The target is a TonB C-terminal domain-containing protein from a Gemmatimonadales bacterium.

Target sequence: MGPGSGRGAGEGGAIRPPELRDLAFPFDNPPKELRGASLDVTFWVRMDGRVERYRVQPQITDRGYARKFDEVIRAFRFTPARAPDGSRIAGTTTVTFTLPGKRSS

Starting minibinder sequence: LSFYERLRKEFEKYAGLLSPKVRRRFEREFRRYGRKYLEAKERVRRAGRPSEALEEEYRRARNEFVQMFFNFLFDVQAARESQ

Structure prediction before any mutation:
């Protein structure tokens, strides 16, 4: 708790979510149905900043692309979430990716 | 290294794969969104007890900076695949 904080209750106080720190270099060309799509990726981030698991919405149904996407996403690193007392904890955060659109008209 | 500096390093590593026009556009965007992110981050830090609105402004600025950087990386990937 910093000066001026009204935090004293345990009702979801000043938990600071994980923040993206490092990203792996990028995704291959998306399949046709995902070109230009926005993907919401929710990360469950460990106390050490590594990705424990994630969820993608909408789902990636192309199995080849899903596998490549998985490799990229798991290489991401985050700052850990912080409890109100500043200690490192596991946490979640959501990042939106907009995939590239059609390359030719 | 800070988040800004890590992304700057990655930007400089790959920007040469883009045409000069595209590279210059992303340089402008990197500076614009990066500055907005840094300013929002500093406002949260200085507040000590930032409001919900200030936290949301920070999160929005950070997400926009990240999205700009992903757009850059997608263009770099496309350029690499065209080689």
């Amino acid at each position: 708790m910093g000066p001026g904080s009204g935090r004293g209750a345990g009702e979801g106080g000043a938990i600071r979510p994980p923040e993206l720190r490092d990203l792996a270099f990028p995704f291959d060309n998306p399949p046709k149905e995902l070109r230009g799509a926005s993907l919401d990726v929710t990360f469950w981030v460990r106390m050490d900043g590594r990705v424990e698991r994630y969820r993608v919405q909408p789902q990636i149904t192309d199995r080849g692309y899903a596998r490549k996407f998985d490799e990229v996403i798991r290489a991401f690193r985050f700052t850990p979430a912080r409890a109100p007392d500043g200690s490192r904890i596991a946490g979640t955060t959501t990042v939106t990716f907009t995939l590239p659109g059609k390359r030719s008209s | 290294l800070s988040f800004y500096e890590r992304l700057r390093k990655e930007f400089e590593k790959y920007a040469g794969l883009l045409s000069p026009k595209v590279r210059r556009r992303f340089e402008r965007e990197f500076r614009r969104y990066g500055r907005k992110y840094l300013e929002a981050k500093e406002r949260v830090r200085r507040a000590g007890r930032p409001s919900e609105a200030l936290e949301e402004e920070y999160r929005r600025a950070r997400n926009e900076f990240v999205q700009m950087f992903f757009n850059f990386l997608f263009d770099v990937q496309a350029a690499r695949e065209s080689q």

All structures and binding effects described here are computed and await experimental testing.

## Design 1

Taken alone, swapping binder Asn63 to Gln is predicted to tighten binding. Asn63, in helix 3, has no steady contact, whereas the longer glutamine just reaches target Thr96, a light touch that may not explain the whole gain. This becomes the template, the best design so far, on which further swaps are made.

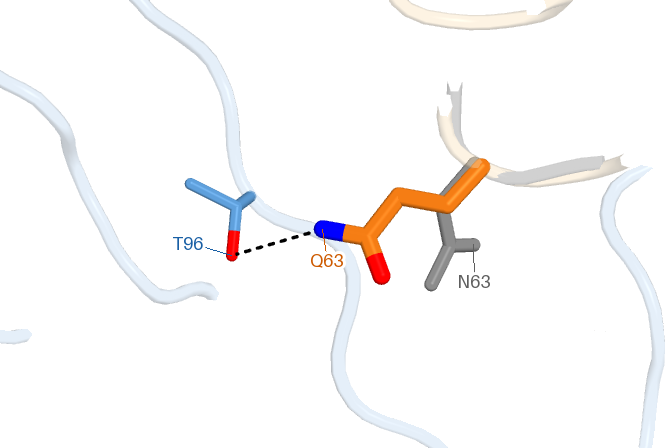
Asn63 to Gln beside target Thr96, with the old side chain gray, the new one orange and target residues blue. Each close-up shows one of several predicted models, with close polar atoms joined by dashes; only those that persist from model to model count as bonds in the text.

## Design 2

For Glu55 to Arg, the model expects binding to fall sharply. This helix 3 glutamate forms a salt bridge with target Arg16, and the charge reversal leaves no reliable pose. Repulsion is a plausible cause in this template, which is retained.

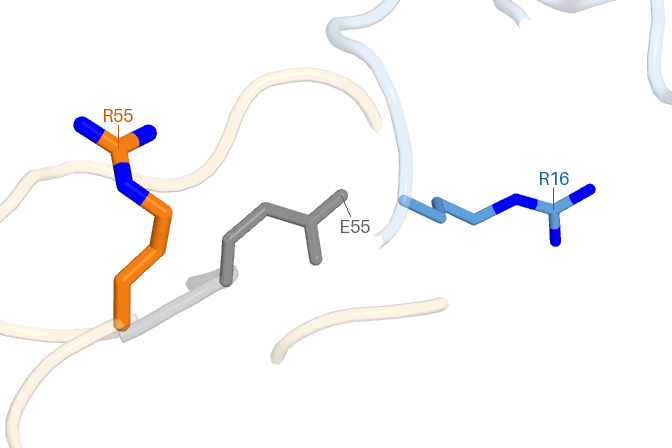
Glu55 to Arg near target Arg16.

## Design 3

According to the prediction, the Phe74 to Tyr variant binds much like the template. Phe74, in helix 3, rests against target Pro26, Leu99 and Pro100, while tyrosine keeps only Pro100. An aromatic ring may suffice here, but the swap is not adopted.

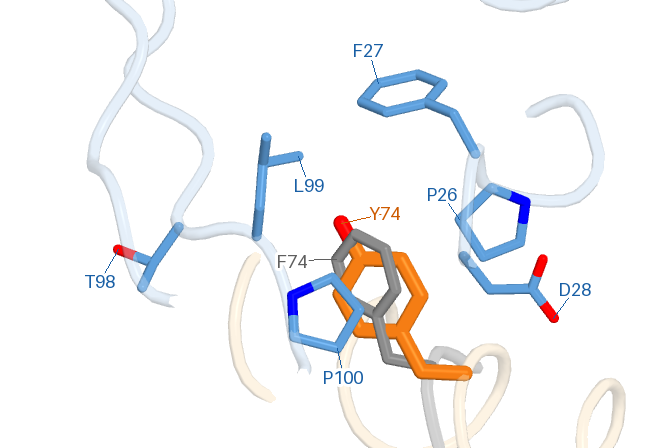
Phe74 to Tyr among target Pro26, Leu99 and Pro100.

## Design 4

Together, Phe3 to Trp, Arg49 to Gln, Arg62 to Glu and Glu81 to Gln are expected to weaken binding greatly. No dependable pose emerges. In the template, Arg49 and Glu81 lack steady contacts, Phe3 lies against target Arg21, and Arg62 pairs with target Glu19 and hydrogen-bonds to the Leu20 backbone. Placing an acid beside Glu19 is one suspect, though no swap is isolated. All are discarded.

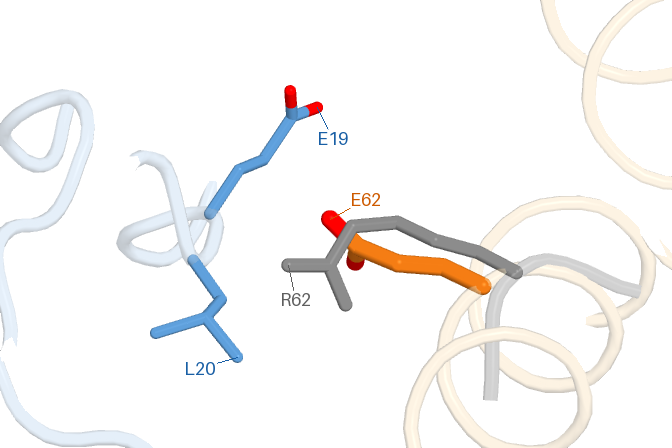
Arg62 to Glu near target Glu19 and Leu20.

## Design 5

With Arg6 to Asn, the model expects binding to fall. In helix 1, Arg6 forms a salt bridge with target Asp22 despite the nearby positive charge of Arg21. Asparagine trades this for a hydrogen bond to the Arg21 backbone. The pose shifts, binder Gln77 leaves target Phe25, and the template stands.

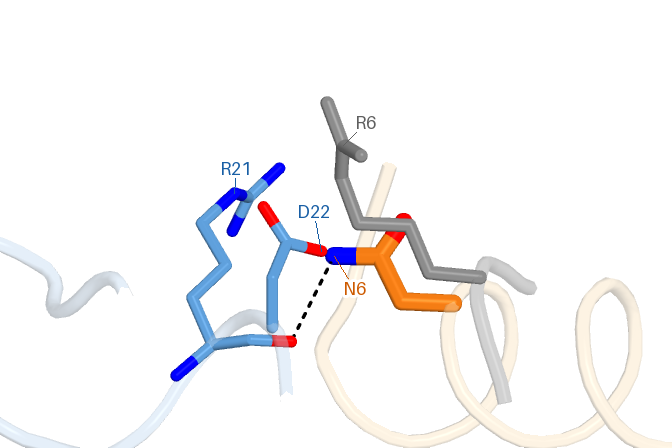
Arg6 to Asn beside target Arg21 and Asp22.

## Design 6

The Arg62 to Gln variant is predicted to bind about as well as the template. Glutamine in this helix 3 position only grazes target Glu19 and Leu20, so arginine's salt bridge and backbone hydrogen bond appear dispensable. The template keeps Arg62.

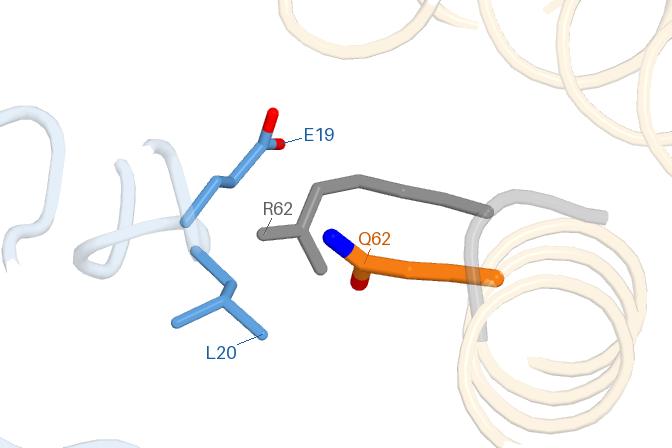
Arg62 to Gln near target Glu19 and Leu20.

## Design 7

Combined, Phe3 to Leu, Glu10 to Lys and Leu54 to Glu strengthen the modelled binding. Leu3 preserves the contact with target Arg21, and position 54 remains away from the target. Unlike Glu10, Lys10 forms a salt bridge from helix 1 to target Asp22, a possible source of the gain. Binder Val66 and Phe69 also settle against target Leu20 and Leu23, respectively, while Arg62 loses its backbone hydrogen bond. This is the new template.

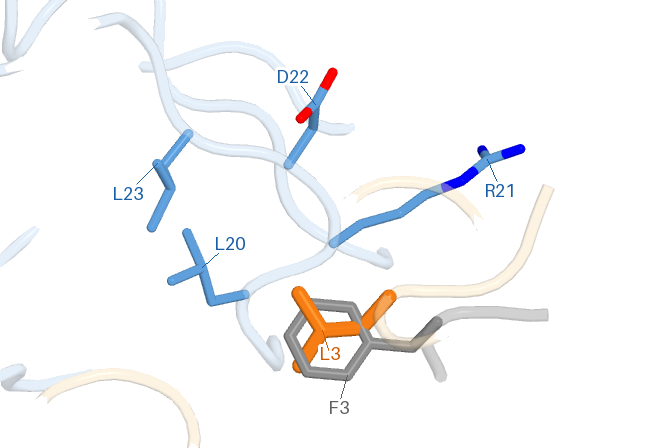
Phe3 to Leu beside target residues Leu20 to Leu23.

## Design 8

For Arg6 to Asn with Val66 to Ile, the model expects binding to rise. Asn6 again bonds to the backbone of target Arg21, and the larger Ile66, in helix 3, maintains hydrophobic contact with target Leu20. The contrast with design 5 may arise because Lys10 now pairs with target Asp22, making Arg6 expendable, although isoleucine could also contribute. Both swaps carry forward.

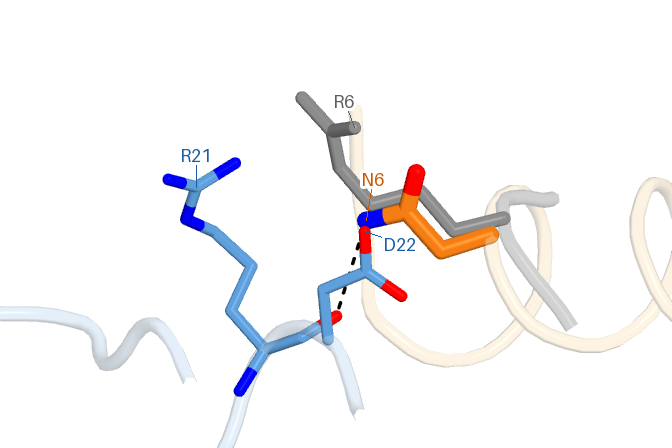
Arg6 to Asn beside target Arg21 and Asp22.

## Design 9

According to the prediction, Gln63 to Asp with Gln67 to Met gives far poorer binding. Asp63 presses against target Thr96. Met67, in helix 3, still touches target Thr98, but cannot replace glutamine's hydrogen bond to its backbone. Despite new contacts from binder Leu3 and Arg62, the Glu55 salt bridge and the packing against target Glu19 disappear. The template is unchanged.

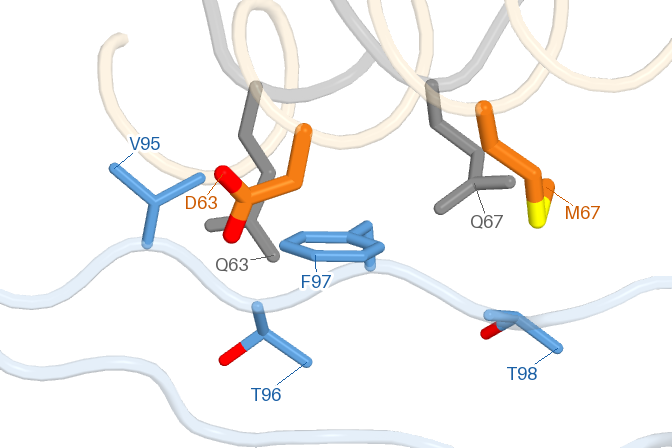
Gln67 to Met and Gln63 to Asp along target residues Val95 to Thr98.

## Design 10

The variant combining Ala15 to Gly, Glu55 to Arg, Arg62 to Gln and Phe69 to Tyr is predicted to bind more tightly than the template. Position 15 makes no contact. Arg55 and Gln62 give up salt bridges and merely brush target Glu11 and Glu19, respectively. Where Phe69 had no steady contact, tyrosine in helix 3 hydrogen-bonds to target Asp22 and rests on Leu23. Binder Ile66 gains target Val95 and Phe97, and Phe70 gains Leu23, while Gln77 and Arg80 leave target Phe25.

These central contacts may offset the reversal at position 55, so costly in design 2, but credit cannot be assigned individually. All four swaps enter the template.

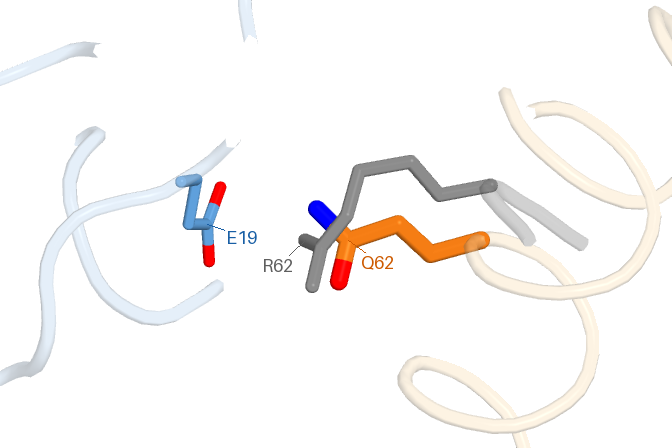
Arg62 to Gln near target Glu19.

## Design 11

For Leu1 to Trp, Gln63 to Asn, Asn71 to Asp and Phe74 to Arg, the model expects a steep fall in binding. Trp1 gains a backbone hydrogen bond to target Arg21, but positions 63 and 71 lose light contacts with target Thr96 and Thr98. Of Phe74's target partners, Pro26, Asp28, Pro30 and Pro100, arginine retains only the last, perhaps because a charged chain suits prolines less than a ring does. Binder Ile66 also loses target Phe97. Nothing carries forward.

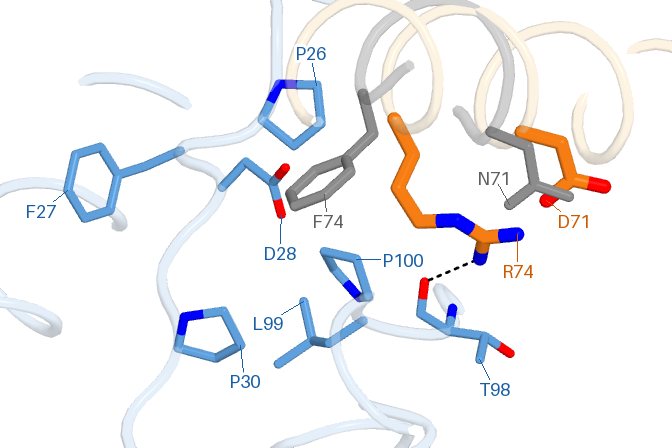
Phe74 to Arg and Asn71 to Asp near target Pro26, Pro30, Thr98 and Pro100.

## Design 12

The variant with Arg46 to Gln and Arg55 to His is predicted to bind much as the template does. Arg46, in helix 2, and Arg55 lose only glancing contacts with target Met1 and Glu11, which suggests that both are now peripheral. The template stays.

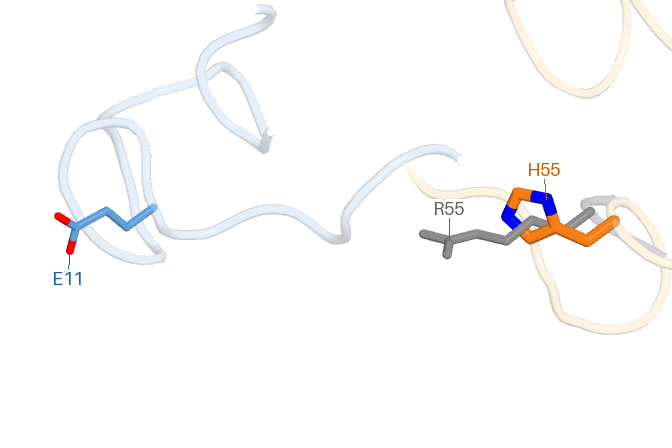
Arg55 to His near target Glu11.

## Design 13

Together, Gln67 to Glu and Tyr69 to Phe are expected to loosen binding considerably. Glutamate, lacking the amide donor, loses the hydrogen bond to the target Thr98 backbone. Phenylalanine still contacts target Leu23 but has no hydroxyl for Asp22. The pose moves, creating some contacts while separating binder Phe70 from target Leu99 and binder Leu73 from Leu23. Neither swap is kept.

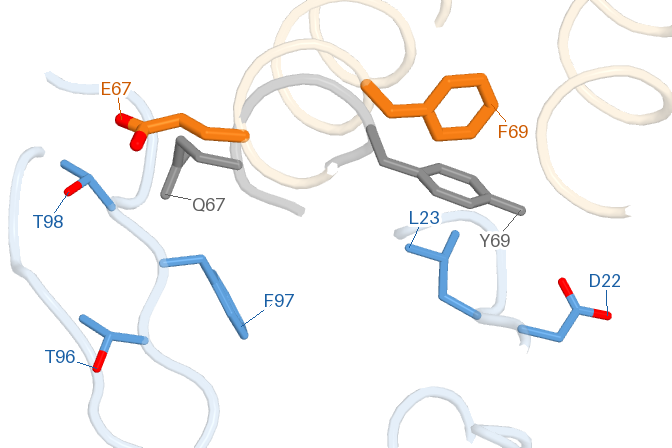
Gln67 to Glu and Tyr69 to Phe near target Asp22, Leu23 and Thr98.

## Design 14

With Ala47 to Met, Phe70 to Trp and Phe74 to Glu, the model expects binding to fall. Position 47 stays clear of the target. Trp70, in helix 3, keeps target Leu23 and Phe97 and exchanges Leu99 for Pro26, Val72 and Phe76. Glu74 loses target Asp28 and Pro30, and its charge may suit that acidic, proline-rich loop poorly, masking any benefit from tryptophan. The template is retained.

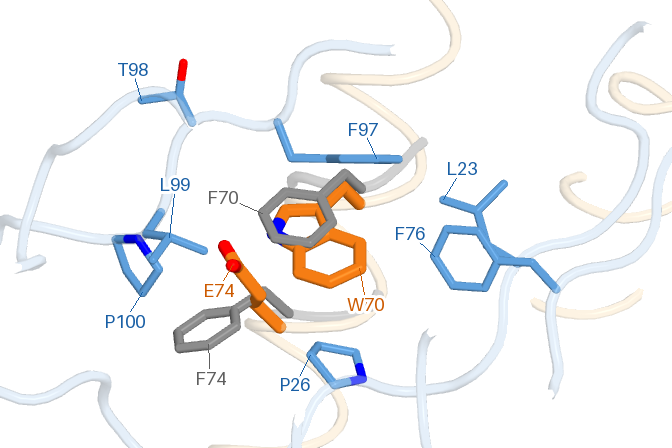
Phe70 to Trp and Phe74 to Glu among target Leu23, Pro26, Phe76, Phe97 and Pro100.

## Design 15

According to the prediction, Leu3 to Ile, Asn6 to Gln, Ala47 to Gly and Glu81 to Met leave binding about the same. Ile3 adds contact with target Leu20, Gln6 loses the bond to the target Arg21 backbone, and Gly47 touches nothing. Met81 removes a negative charge near target Asp28. Binder Arg45 gains a salt bridge to target Glu19, while Leu73 leaves target Pro26. Gains and losses may cancel, and the template stands.

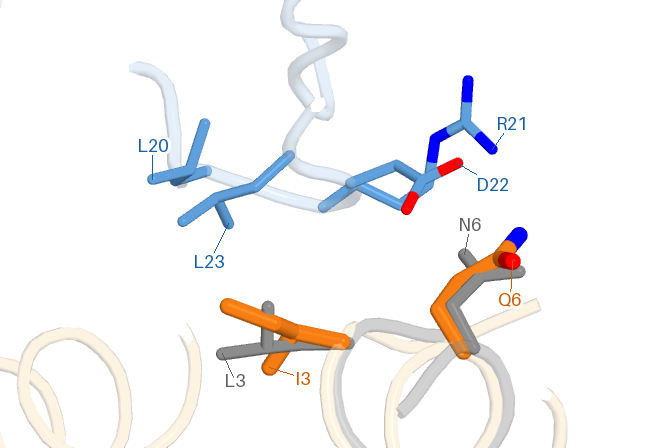
Leu3 to Ile and Asn6 to Gln beside target residues Leu20 to Leu23.

## Design 16

Combined, Tyr69 to Phe, Phe70 to Gln and Glu81 to Ala are predicted to weaken binding severely. Phe69 loses the hydrogen bond to target Asp22, and polar Gln70 keeps target Phe97 but not Leu23 or Leu99. The pose shifts and binder Leu73 also leaves Leu23. Removing Glu81's charge near target Asp28 apparently cannot compensate, and the swaps are dropped.

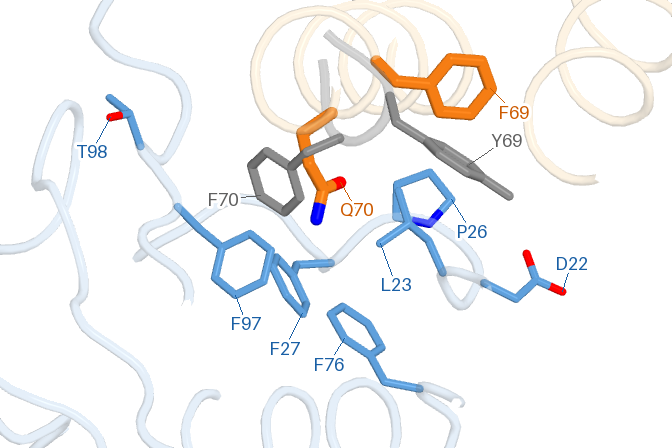
Phe70 to Gln and Tyr69 to Phe near target Asp22, Leu23 and Phe97.

## What the predictions favor

Design 10 is the best overall, with a confidently modelled interface and far stronger predicted binding than the start.

Final sequence: LSLYENLRKKFEKYGGLLSPKVRRRFEREFRRYGRKYLEAKERVRRAGRPSEAEREEYRRAQQEFIQMYFNFLFDVQAARESQ

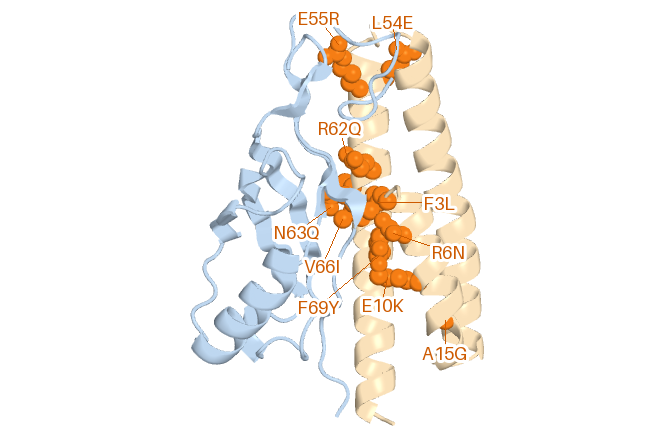
The final complex, with the target pale blue, the binder pale orange and side chains that differ from the start as orange spheres.

The predictions favor a hydrophobic face on binder helix 3. Ile66 covers target Leu20, Val95 and Phe97, aromatic Phe70 spans Leu23, Phe97 and Leu99, and Leu73 meets Leu23, Phe25 and Pro26. Position 74 suits an aromatic ring against the target's prolines, while binder Tyr14 and Val76 rest on target Phe25.

Around this core, they favor well-placed hydrogen-bond donors: Gln67 for the target Thr98 backbone, Tyr69 for target Asp22 and Tyr58 for target Glu19. Glutamine is preferred to asparagine at 63. In helix 1, Leu3 and Asn6 meet target Arg21, with asparagine favored only in designs where Lys10 pairs with Asp22. Salt bridges from positions 55 and 62 are absent from the best design, although reversing position 55 alone is predicted to be costly.

The changes to avoid, as far as predictions for combined swaps can show, are a charge at 74, an acid at 62, a small polar side chain at 70, and loss of the hydrogen bonds from 67 and 69.